Nanobody design against a Streptomyces RidA family protein

The target is a RidA family protein from an unclassified Streptomyces.

Target sequence: MSDRITRINPRGLHETPGYHHITVVEAGRTAYLAGQCPLDEAGTVVGRGDHAAQAARVAANSLIALAAVGARPEDVVRSVIYVVSERTPVLSAVWKAFNASPLGPAFSTASTLLGVAQLGFTGQLVELDLTVALPA

Starting nanobody, numbered sequentially along the chain: QVQLQESGGGLVQPGGSLRLSCAASGSISKMDELGWYRQPPGKQREWVATILKDGLIVYADSVKGRFAISRDNAKNTVYLQMNDLKPEDTAVYYCNALYGFDASWGQGTQVTVSS

The predicted pose of the binder on its target:
């Protein structure tokens, strides 16, 4: 564990499916990643109509972004997952896919999972917002 | 679910090379993600490399520049070319495939890097 990051599940709150209720970060450099979208390098949405394919691309794009600042998924201190769907089984499947991906440790932190009506790119079904405590 | 079988592991000296293969029982062209993981002795399984359906490839920092993932859709086979092998690369190597939200895993192949 980084000296800067403490994750806490206090008594009196529900058992989580992997995230922590509280993540505490000591002073240091913080990176705020732009929302990661299922776009290729040309800016085209991949996997139209396909939540699983889009989750896979978002996870891979997030790994590229983390590597660019010398961070690992374990250095993520906040994650927000946006899913275009009104159906909780779809949200749950996207949560499970992210946790099973190489990005999985990023979801042990304070995390939020949302169903939304639309995202910013036409055909986009998944977006991931990460905050990172940079290593020294 | 597709069945996966790894091969190509073995003993190799530091600095050596190996090529791992992962044969799939069905089409890999439609898989959302194909990847390699490894489990070092006494440690948890860790991610090595991923190739997505659209061709994007990402690597773990520890293998970047030394390992190369590839696929041959006609042969339904995923490869991991491992160069400049180090003792810390010693592990059981597993391939996996994701389609939709379903994951398939191979049984693994042992790679041992020792002088």
């Amino acid at each position: 564990m980084s000296d800067r990051i403490t994750r806490i599940n206090p008594r009196g709150l529900h058992e989580t499916p992997g995230y922590h209720h509280i993540t505490v970060v000591e002073a240091g450099r913080t990176a705020y990643l732009a929302g990661q979208c299922p776009l290729d390098e040309a800016g085209t949405v991949v996997g139209r109509g396909d939540h699983a394919a889009q989750a896979a691309r978002v996870a891979a794009n997030s790994l590229i972004a983390l590597a660019a600042v010398g961070a690992r998924p374990e250095d993520v201190v906040r994650s927000v997952i946006y899913v275009v769907s009104e159906r909780t089984p779809v949200l749950s499947a996207v949560w499970k896919a992210f946790n099973a991906s190489p990005l999985g440790p990023a979801f042990s932190t304070a995390s939020t999972l949302l169903g939304v009506a639309q995202l910013g790119f036409t055909g986009q079904l998944v977006e991931l917002d990460l905050t990172v405590a940079l290593p020294a | 679910q597709v069945q996966l079988q790894e091969s190509g592991g073995g003993l190799v000296q530091p600095g050596g090379s190996l090529r791992l293969s992962c044969a799939a029982s069905g089409s890999i062209s439609k898989m959302d993600e194909l990847g390699w993981y490894r489990q070092p002795p006494g440690k948890q399984r860790e991610w090595v490399a991923t190739i997505l359906k659209d061709g994007l490839i990402v690597y773990a920092d520890s293998v970047k520049g030394r390992f190369a993932i590839s696929r041959d859709n006609a042969k339904n086979t995923v490869y991991l070319q491992m160069n400049d092998l180090k003792p810390e690369d010693t592990a059981v190597y597993y391939c996996n495939a994701l389609y939709g939200f379903d994951a398939s895993w191979g049984q693994g192949t042992q790679v041992t890097v020792s002088s």

All structures and binding changes here are computed predictions, and none has been confirmed by measurement.

What does Asp32Glu/Leu56Ala/Val58Ala do to the starting nanobody? Predicted binding is much weaker, and the variant cannot be placed reliably. Originally, Asp32 in CDR1 sits near the target's like-charged Asp50, while Leu56 and Val58 in CDR2 cover target Ile64. Glutamate keeps the negative charge, and the alanines probably give up hydrophobic contact. The start remains the incumbent, the best design so far.

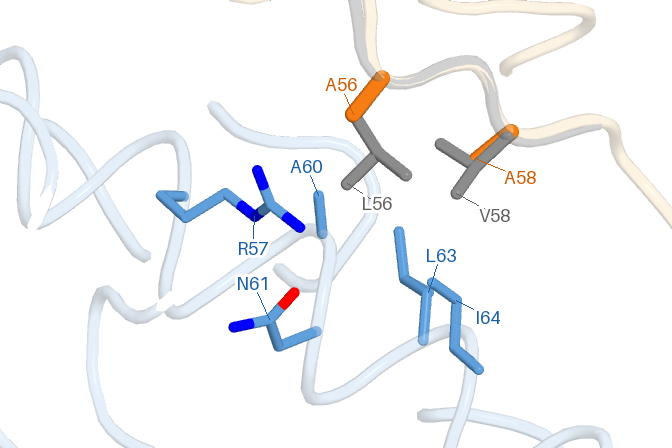
Leu56Ala/Val58Ala overlaid on the earlier pose near target Arg57 and Ile64, with old side chains gray, new ones orange and target residues blue. In every panel, a dashed line is a polar contact in that particular model; the text goes by what most predictions agree on, which may be fewer bonds.

How does Leu56His/Phe101Trp fare? It ranks far worse, with no dependable binding mode. The incumbent's Leu56 lies against target Arg57 and Ile64, and its Phe101 in CDR3 against His51, Ala52, Ala93, Val94 and Ala97. Histidine's polarity or tryptophan's bulk may suit these largely nonpolar patches poorly.

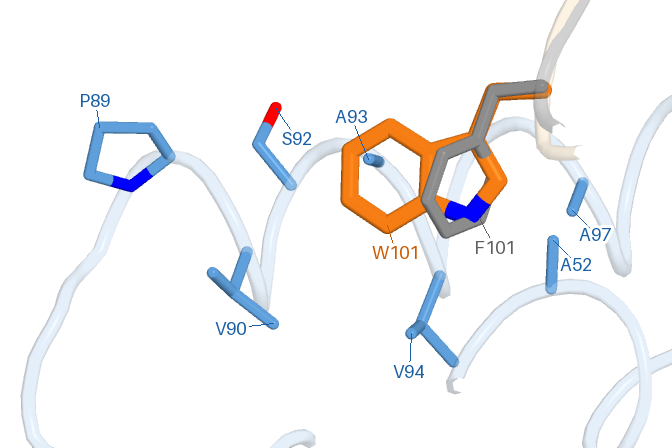
Phe101Trp overlaid on the earlier pose near target Ala52, Ala93, Val94 and Ala97.

What about Asp54Gly/Leu56Asn/Phe101Tyr? Predicted binding is sharply reduced, and the complex is uncertain. Glycine cannot keep the salt bridge from binder Asp54 to target Arg57, and the other replacements add polar groups at hydrophobic contacts. Any of these could contribute.

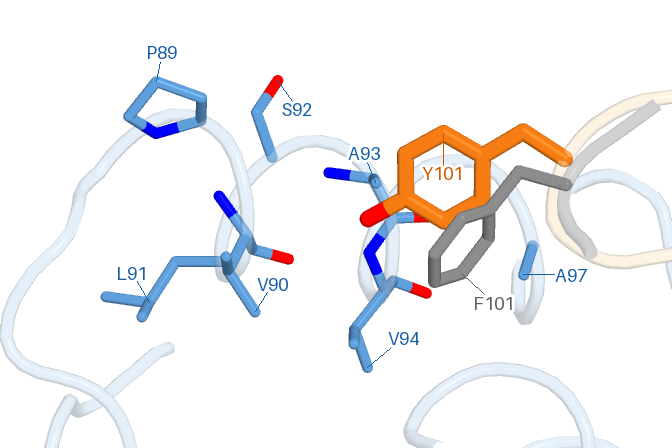
Phe101Tyr overlaid on the earlier pose near target Ala93, Val94 and Ala97.

Does Asp32Ser/Leu52Met/Phe101Val change the picture? It is computed to be highly unfavorable, with no trustworthy placement. Serine removes a charge near target Asp50, but methionine alters the leucine resting on target Ala56, Arg57 and Ala60, and valine shortens the reach of CDR3. Their effects cannot be separated.

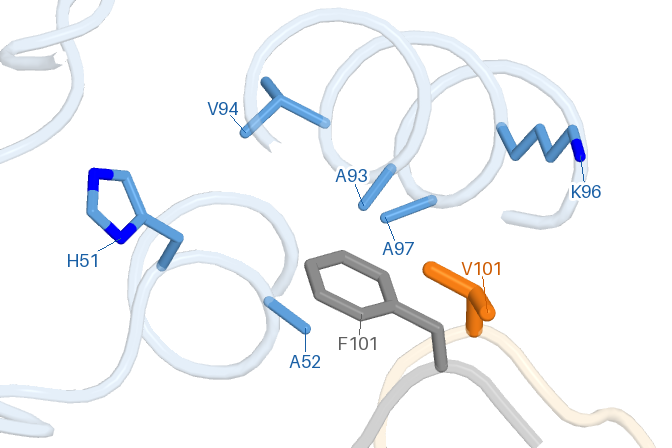
Phe101Val near target Ala52, Ala93, Val94 and Ala97.

Where does Asp32Leu/Asp54Ile/Phe101Met lead? This variant is predicted to bind much more weakly, and its orientation is unresolved. Isoleucine cannot pair with the charge of target Arg57, and methionine lacks the flat ring that met Ala93 and Val94. Extra hydrophobicity alone seems insufficient.

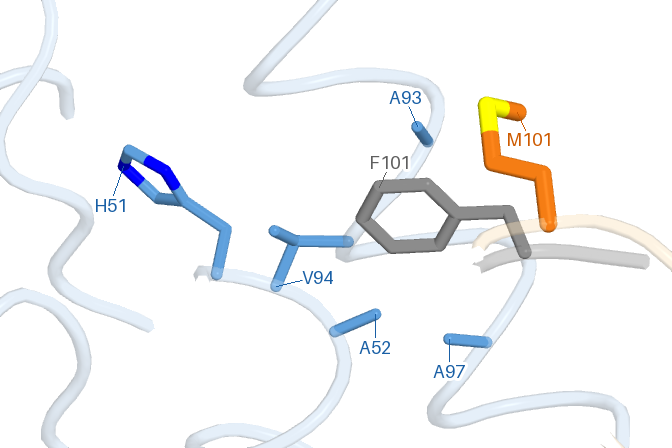
Phe101Met overlaid on the earlier pose near target His51, Ala93 and Val94.

What happens with Glu33Tyr/Lys53Arg? Predicted binding is much stronger, and this becomes the incumbent. Glu33 in CDR1 only grazed target Ala56 and Pro102. Tyrosine rests against both, adds Ser101, and hydrogen bonds to the Ala56 backbone, which is plausibly easy to reach beside so small a side chain. In CDR2, Arg53 forms a salt bridge with target Asp50 where lysine had no lasting contact. The pair shares the gain, which comes even though binder Asp32 leaves target Ala53 and Phe101 leaves His51 and Val94.

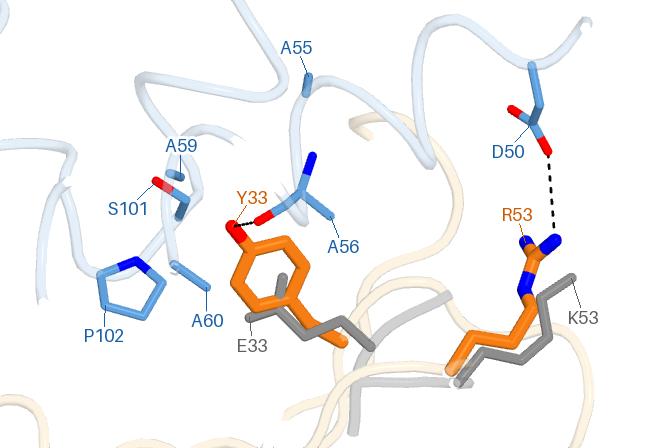
Glu33Tyr/Lys53Arg near target Asp50, Ala56, Ser101 and Pro102.

How does Val58Trp/Phe101Gln compare with the new incumbent? It ranks far worse, without a credible complex. Binder Val58 touched target Ile64, where tryptophan may be too large. Glutamine replaces a ring that by now leans on target Ala93 and Lys96, though its part in the result is unknown.

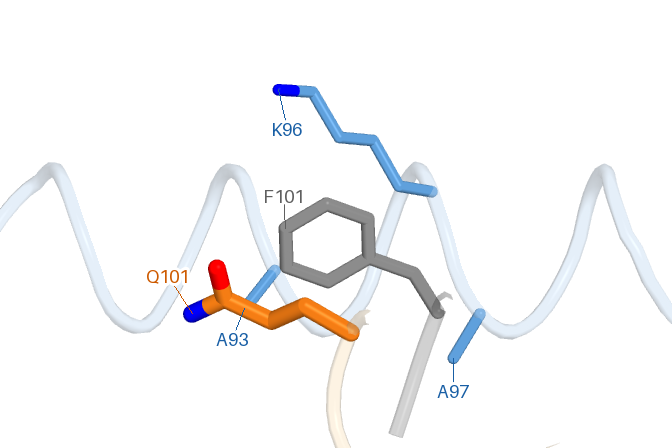
Phe101Gln overlaid on the earlier pose near target Ala93 and Lys96.

What does Phe101Ser do alone? Predicted binding is improved, and the replacement is carried forward. Serine keeps the contact with target Lys96 and loses Ala93. The contacts do not explain the gain, but this design evidently needs no ring here.

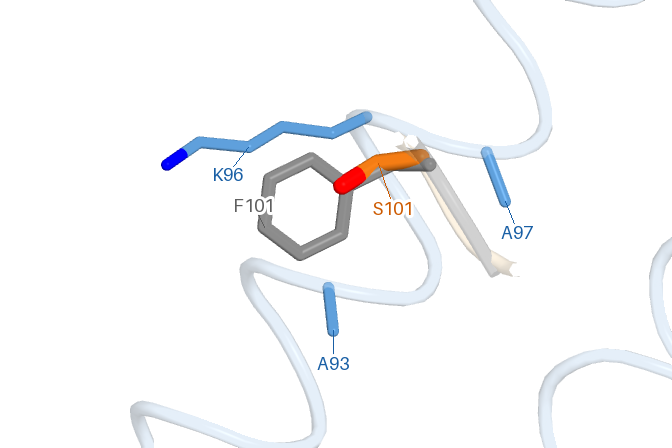
Phe101Ser near target Ala93, Lys96 and Ala97.

What is the effect of Leu56Phe? Predicted binding is essentially unchanged, so the incumbent stays. The ring keeps leucine's contacts with target Arg57 and Ile64 and adds Ala60, while binder Tyr37 reaches target Pro102. Binder Leu52 loses Ala60, however, so contact may simply be redistributed.

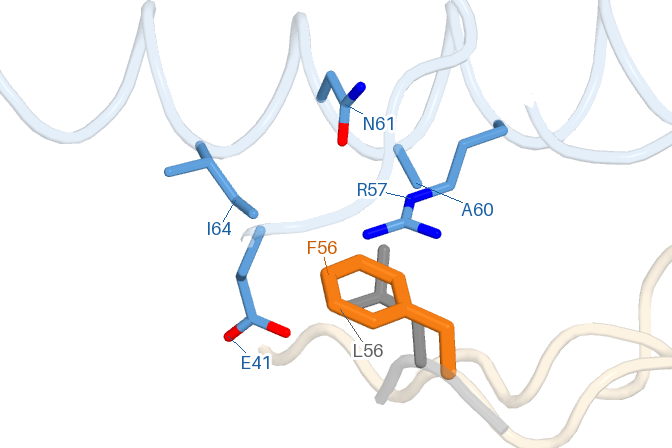
Leu56Phe near target Arg57, Ala60 and Ile64.

And Leu56Phe/Leu98Tyr/Ser101Glu together? Predicted binding is stronger, and all three enter the incumbent. Phe56 again takes over target Ala60 from Leu52. In CDR3, Leu98 touched target Ala100; tyrosine keeps that contact, adds Ala97 and hydrogen bonds to its backbone. Glu101 reaches target Ala93 and forms a salt bridge with Lys96, which serine only touched. Binder Tyr33 leaves Pro102 and moves its hydrogen bond from Ala56 to Ala97. Since Leu56Phe alone was neutral, the CDR3 pair probably drives the gain, though neither is tested singly.

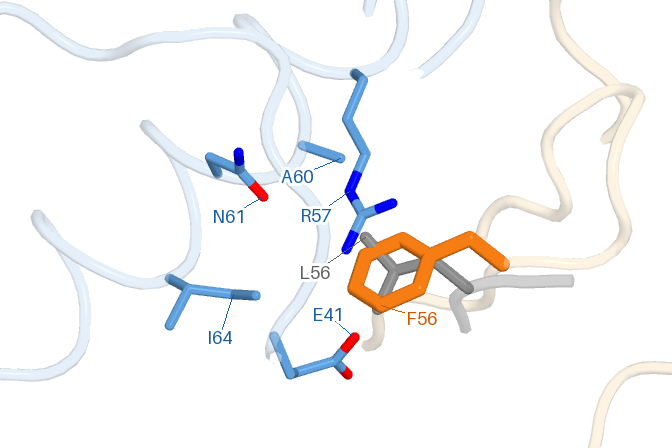
Leu56Phe, from the combined variant, near target Arg57, Ala60 and Ile64.

What follows from Phe56Trp? Predicted binding is reduced. Tryptophan keeps target Arg57 but exchanges Ala60 and Ile64 for Asp40, and the nanobody shifts. Binder Gln44 gains a hydrogen bond to target Arg72 and Tyr33 regains Pro102, but Tyr33 loses Ala97 and Asp32 loses Ala52. A site that accepts leucine or phenylalanine may be too tight for the double ring.

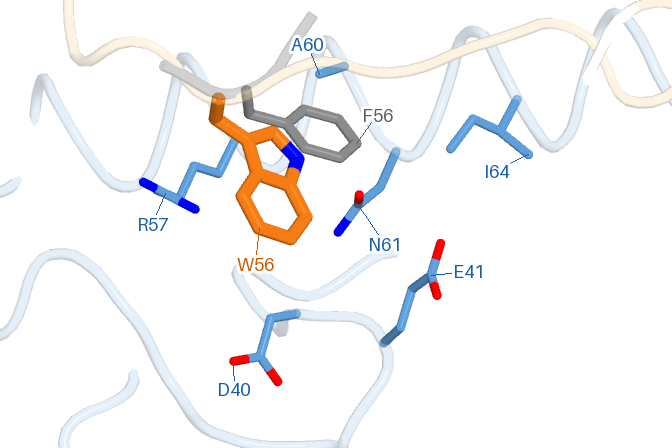
Phe56Trp near target Asp40, Arg57, Ala60 and Ile64.

How does Leu52Phe turn out? It is computed to be unfavorable. Leucine lay against target Ala56 and Arg57; phenylalanine keeps Ala56 but trades Arg57 for Ala60 and Pro102. Binder Asp54 recovers its salt bridge with Arg57, while Asp32 loses target Ala52. The contacts give no clear cause, although the ring may fit this helix face less well.

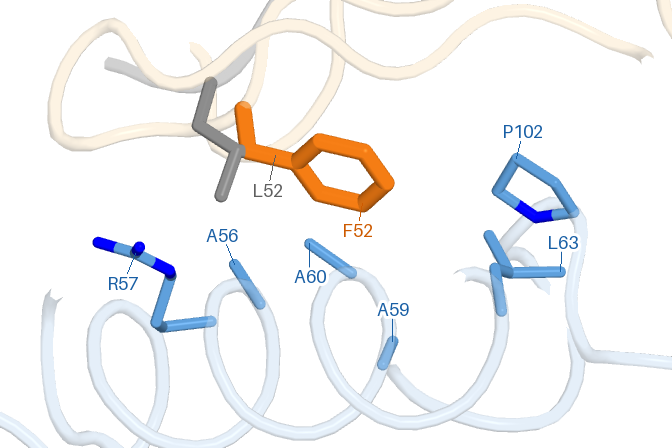
Leu52Phe near target Ala56, Arg57, Ala60 and Pro102.

What comes of Phe56Val/Tyr98Arg/Glu101Arg in the next round? Predicted binding is far weaker, with no reliable arrangement. Valine offers less surface to target Ala60 and Ile64, and the tyrosine bonded to Ala97 is gone. Arginine at binder position 101 would also put a positive charge beside target Lys96, a likely source of repulsion.

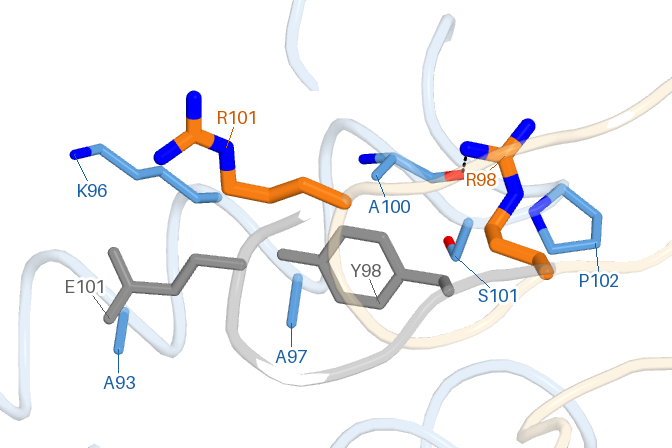
Tyr98Arg/Glu101Arg near target Lys96, Ala97 and Ala100.

How is Tyr33Gln/Asp54Glu/Glu101Arg judged? It ranks much worse and cannot be docked convincingly. Glutamine removes the ring lying against target Ala56, Ala97 and Ser101, and the charge facing Lys96 is again reversed. Binder Asp54 only brushed target Val46 and Arg57, so lengthening it seems the least likely cause.

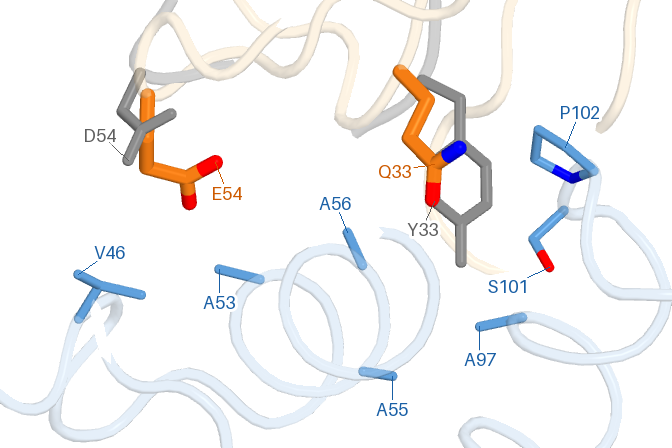
Tyr33Gln/Asp54Glu overlaid on the earlier pose near target Val46, Ala56, Ala97 and Ser101.

Does Asp32Asn make a difference? Predicted binding is about the same, and it is not adopted. Both side chains touch target Ala52, suggesting that charge matters little here.

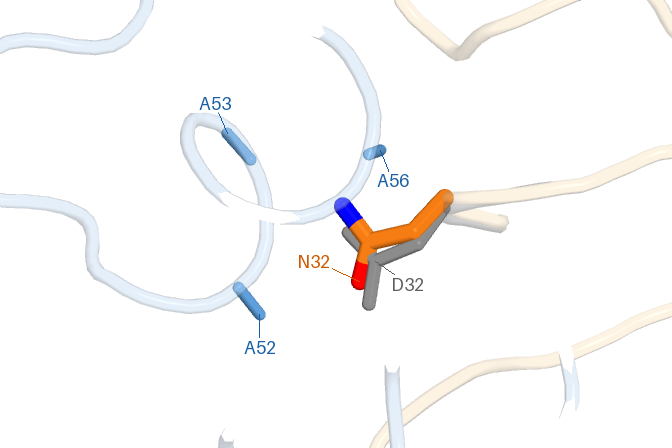
Asp32Asn near target Ala52, Ala53 and Ala56.

What does Leu52Tyr/Asp54Ser/Phe56Leu bring? It is predicted to bind far more weakly, with its position in doubt. Binder Asp54 made little contact, and leucine served at 56 before. Suspicion therefore falls on the tyrosine beside target Ala56 and Arg57, consistent with Leu52Phe, although it is not isolated.

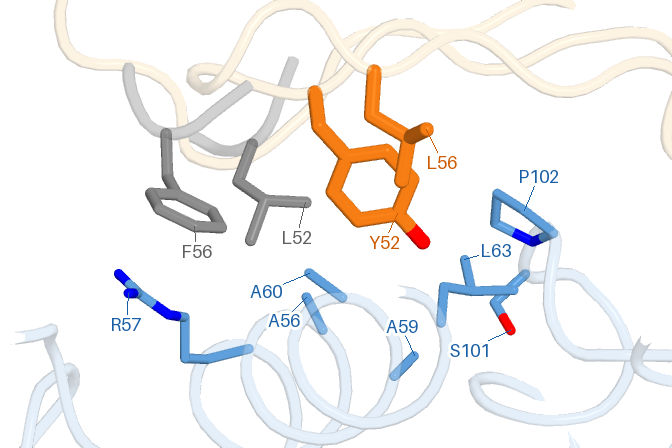
Leu52Tyr/Phe56Leu near target Ala56, Arg57 and Ala60.

What happens with Arg53Gln? Predicted binding is virtually unchanged, and the incumbent keeps arginine. The salt bridge with target Asp50 disappears, and glutamine finds no lasting partner. That bridge seems dispensable, which points to Tyr33 as the likelier source of their earlier joint gain.

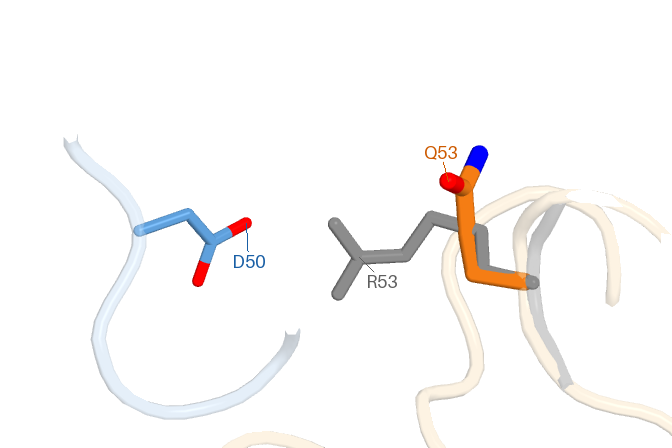
Arg53Gln near target Asp50.

How does Leu52Gly/Phe56Leu/Tyr98Gly perform? Predicted binding is greatly reduced, and no convincing complex emerges. The glycines remove side chains that covered target Ala56, Arg57, Ala97 and Ala100, and may also loosen the loops. Leucine at binder position 56, tolerated earlier, is a less likely cause.

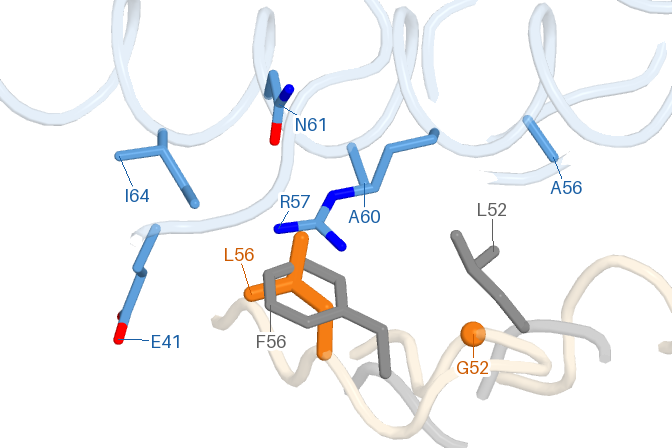
Leu52Gly/Phe56Leu near target Ala56, Arg57, Ala60 and Ile64.

The best design overall comes from the tenth round and carries Glu33Tyr/Lys53Arg/Leu56Phe/Leu98Tyr/Phe101Glu. It is predicted to bind much more tightly than the start, with a confidently modelled interface.

Final sequence: QVQLQESGGGLVQPGGSLRLSCAASGSISKMDYLGWYRQPPGKQREWVATILRDGFIVYADSVKGRFAISRDNAKNTVYLQMNDLKPEDTAVYYCNAYYGEDASWGQGTQVTVSS

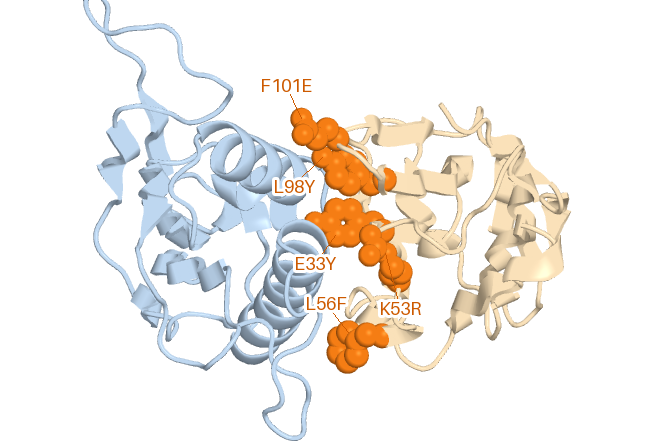
The final complex, with the target pale blue, the binder pale orange and side chains that differ from the start as orange spheres.

Against this alanine-rich helical surface, the predictions favor tyrosines at binder positions 33 and 98, which lie against small side chains and hydrogen bond to the backbone of target Ala97. They also favor a design with glutamate at 101, opposite target Lys96. Hydrophobic cover comes from leucine at 52 over target Ala56 and Arg57, leucine or phenylalanine at 56 over Arg57 and Ile64, and the never-varied framework Trp47 over Leu63 and Pro102. Binder positions 32 and 53 tolerate neutral amides.

The predictions argue against phenylalanine at binder position 52 and tryptophan at 56. Less certainly, because the evidence comes from combined replacements, they disfavor removing either tyrosine, putting small or polar residues at 56, changing Val58, or placing a positive charge opposite target Lys96.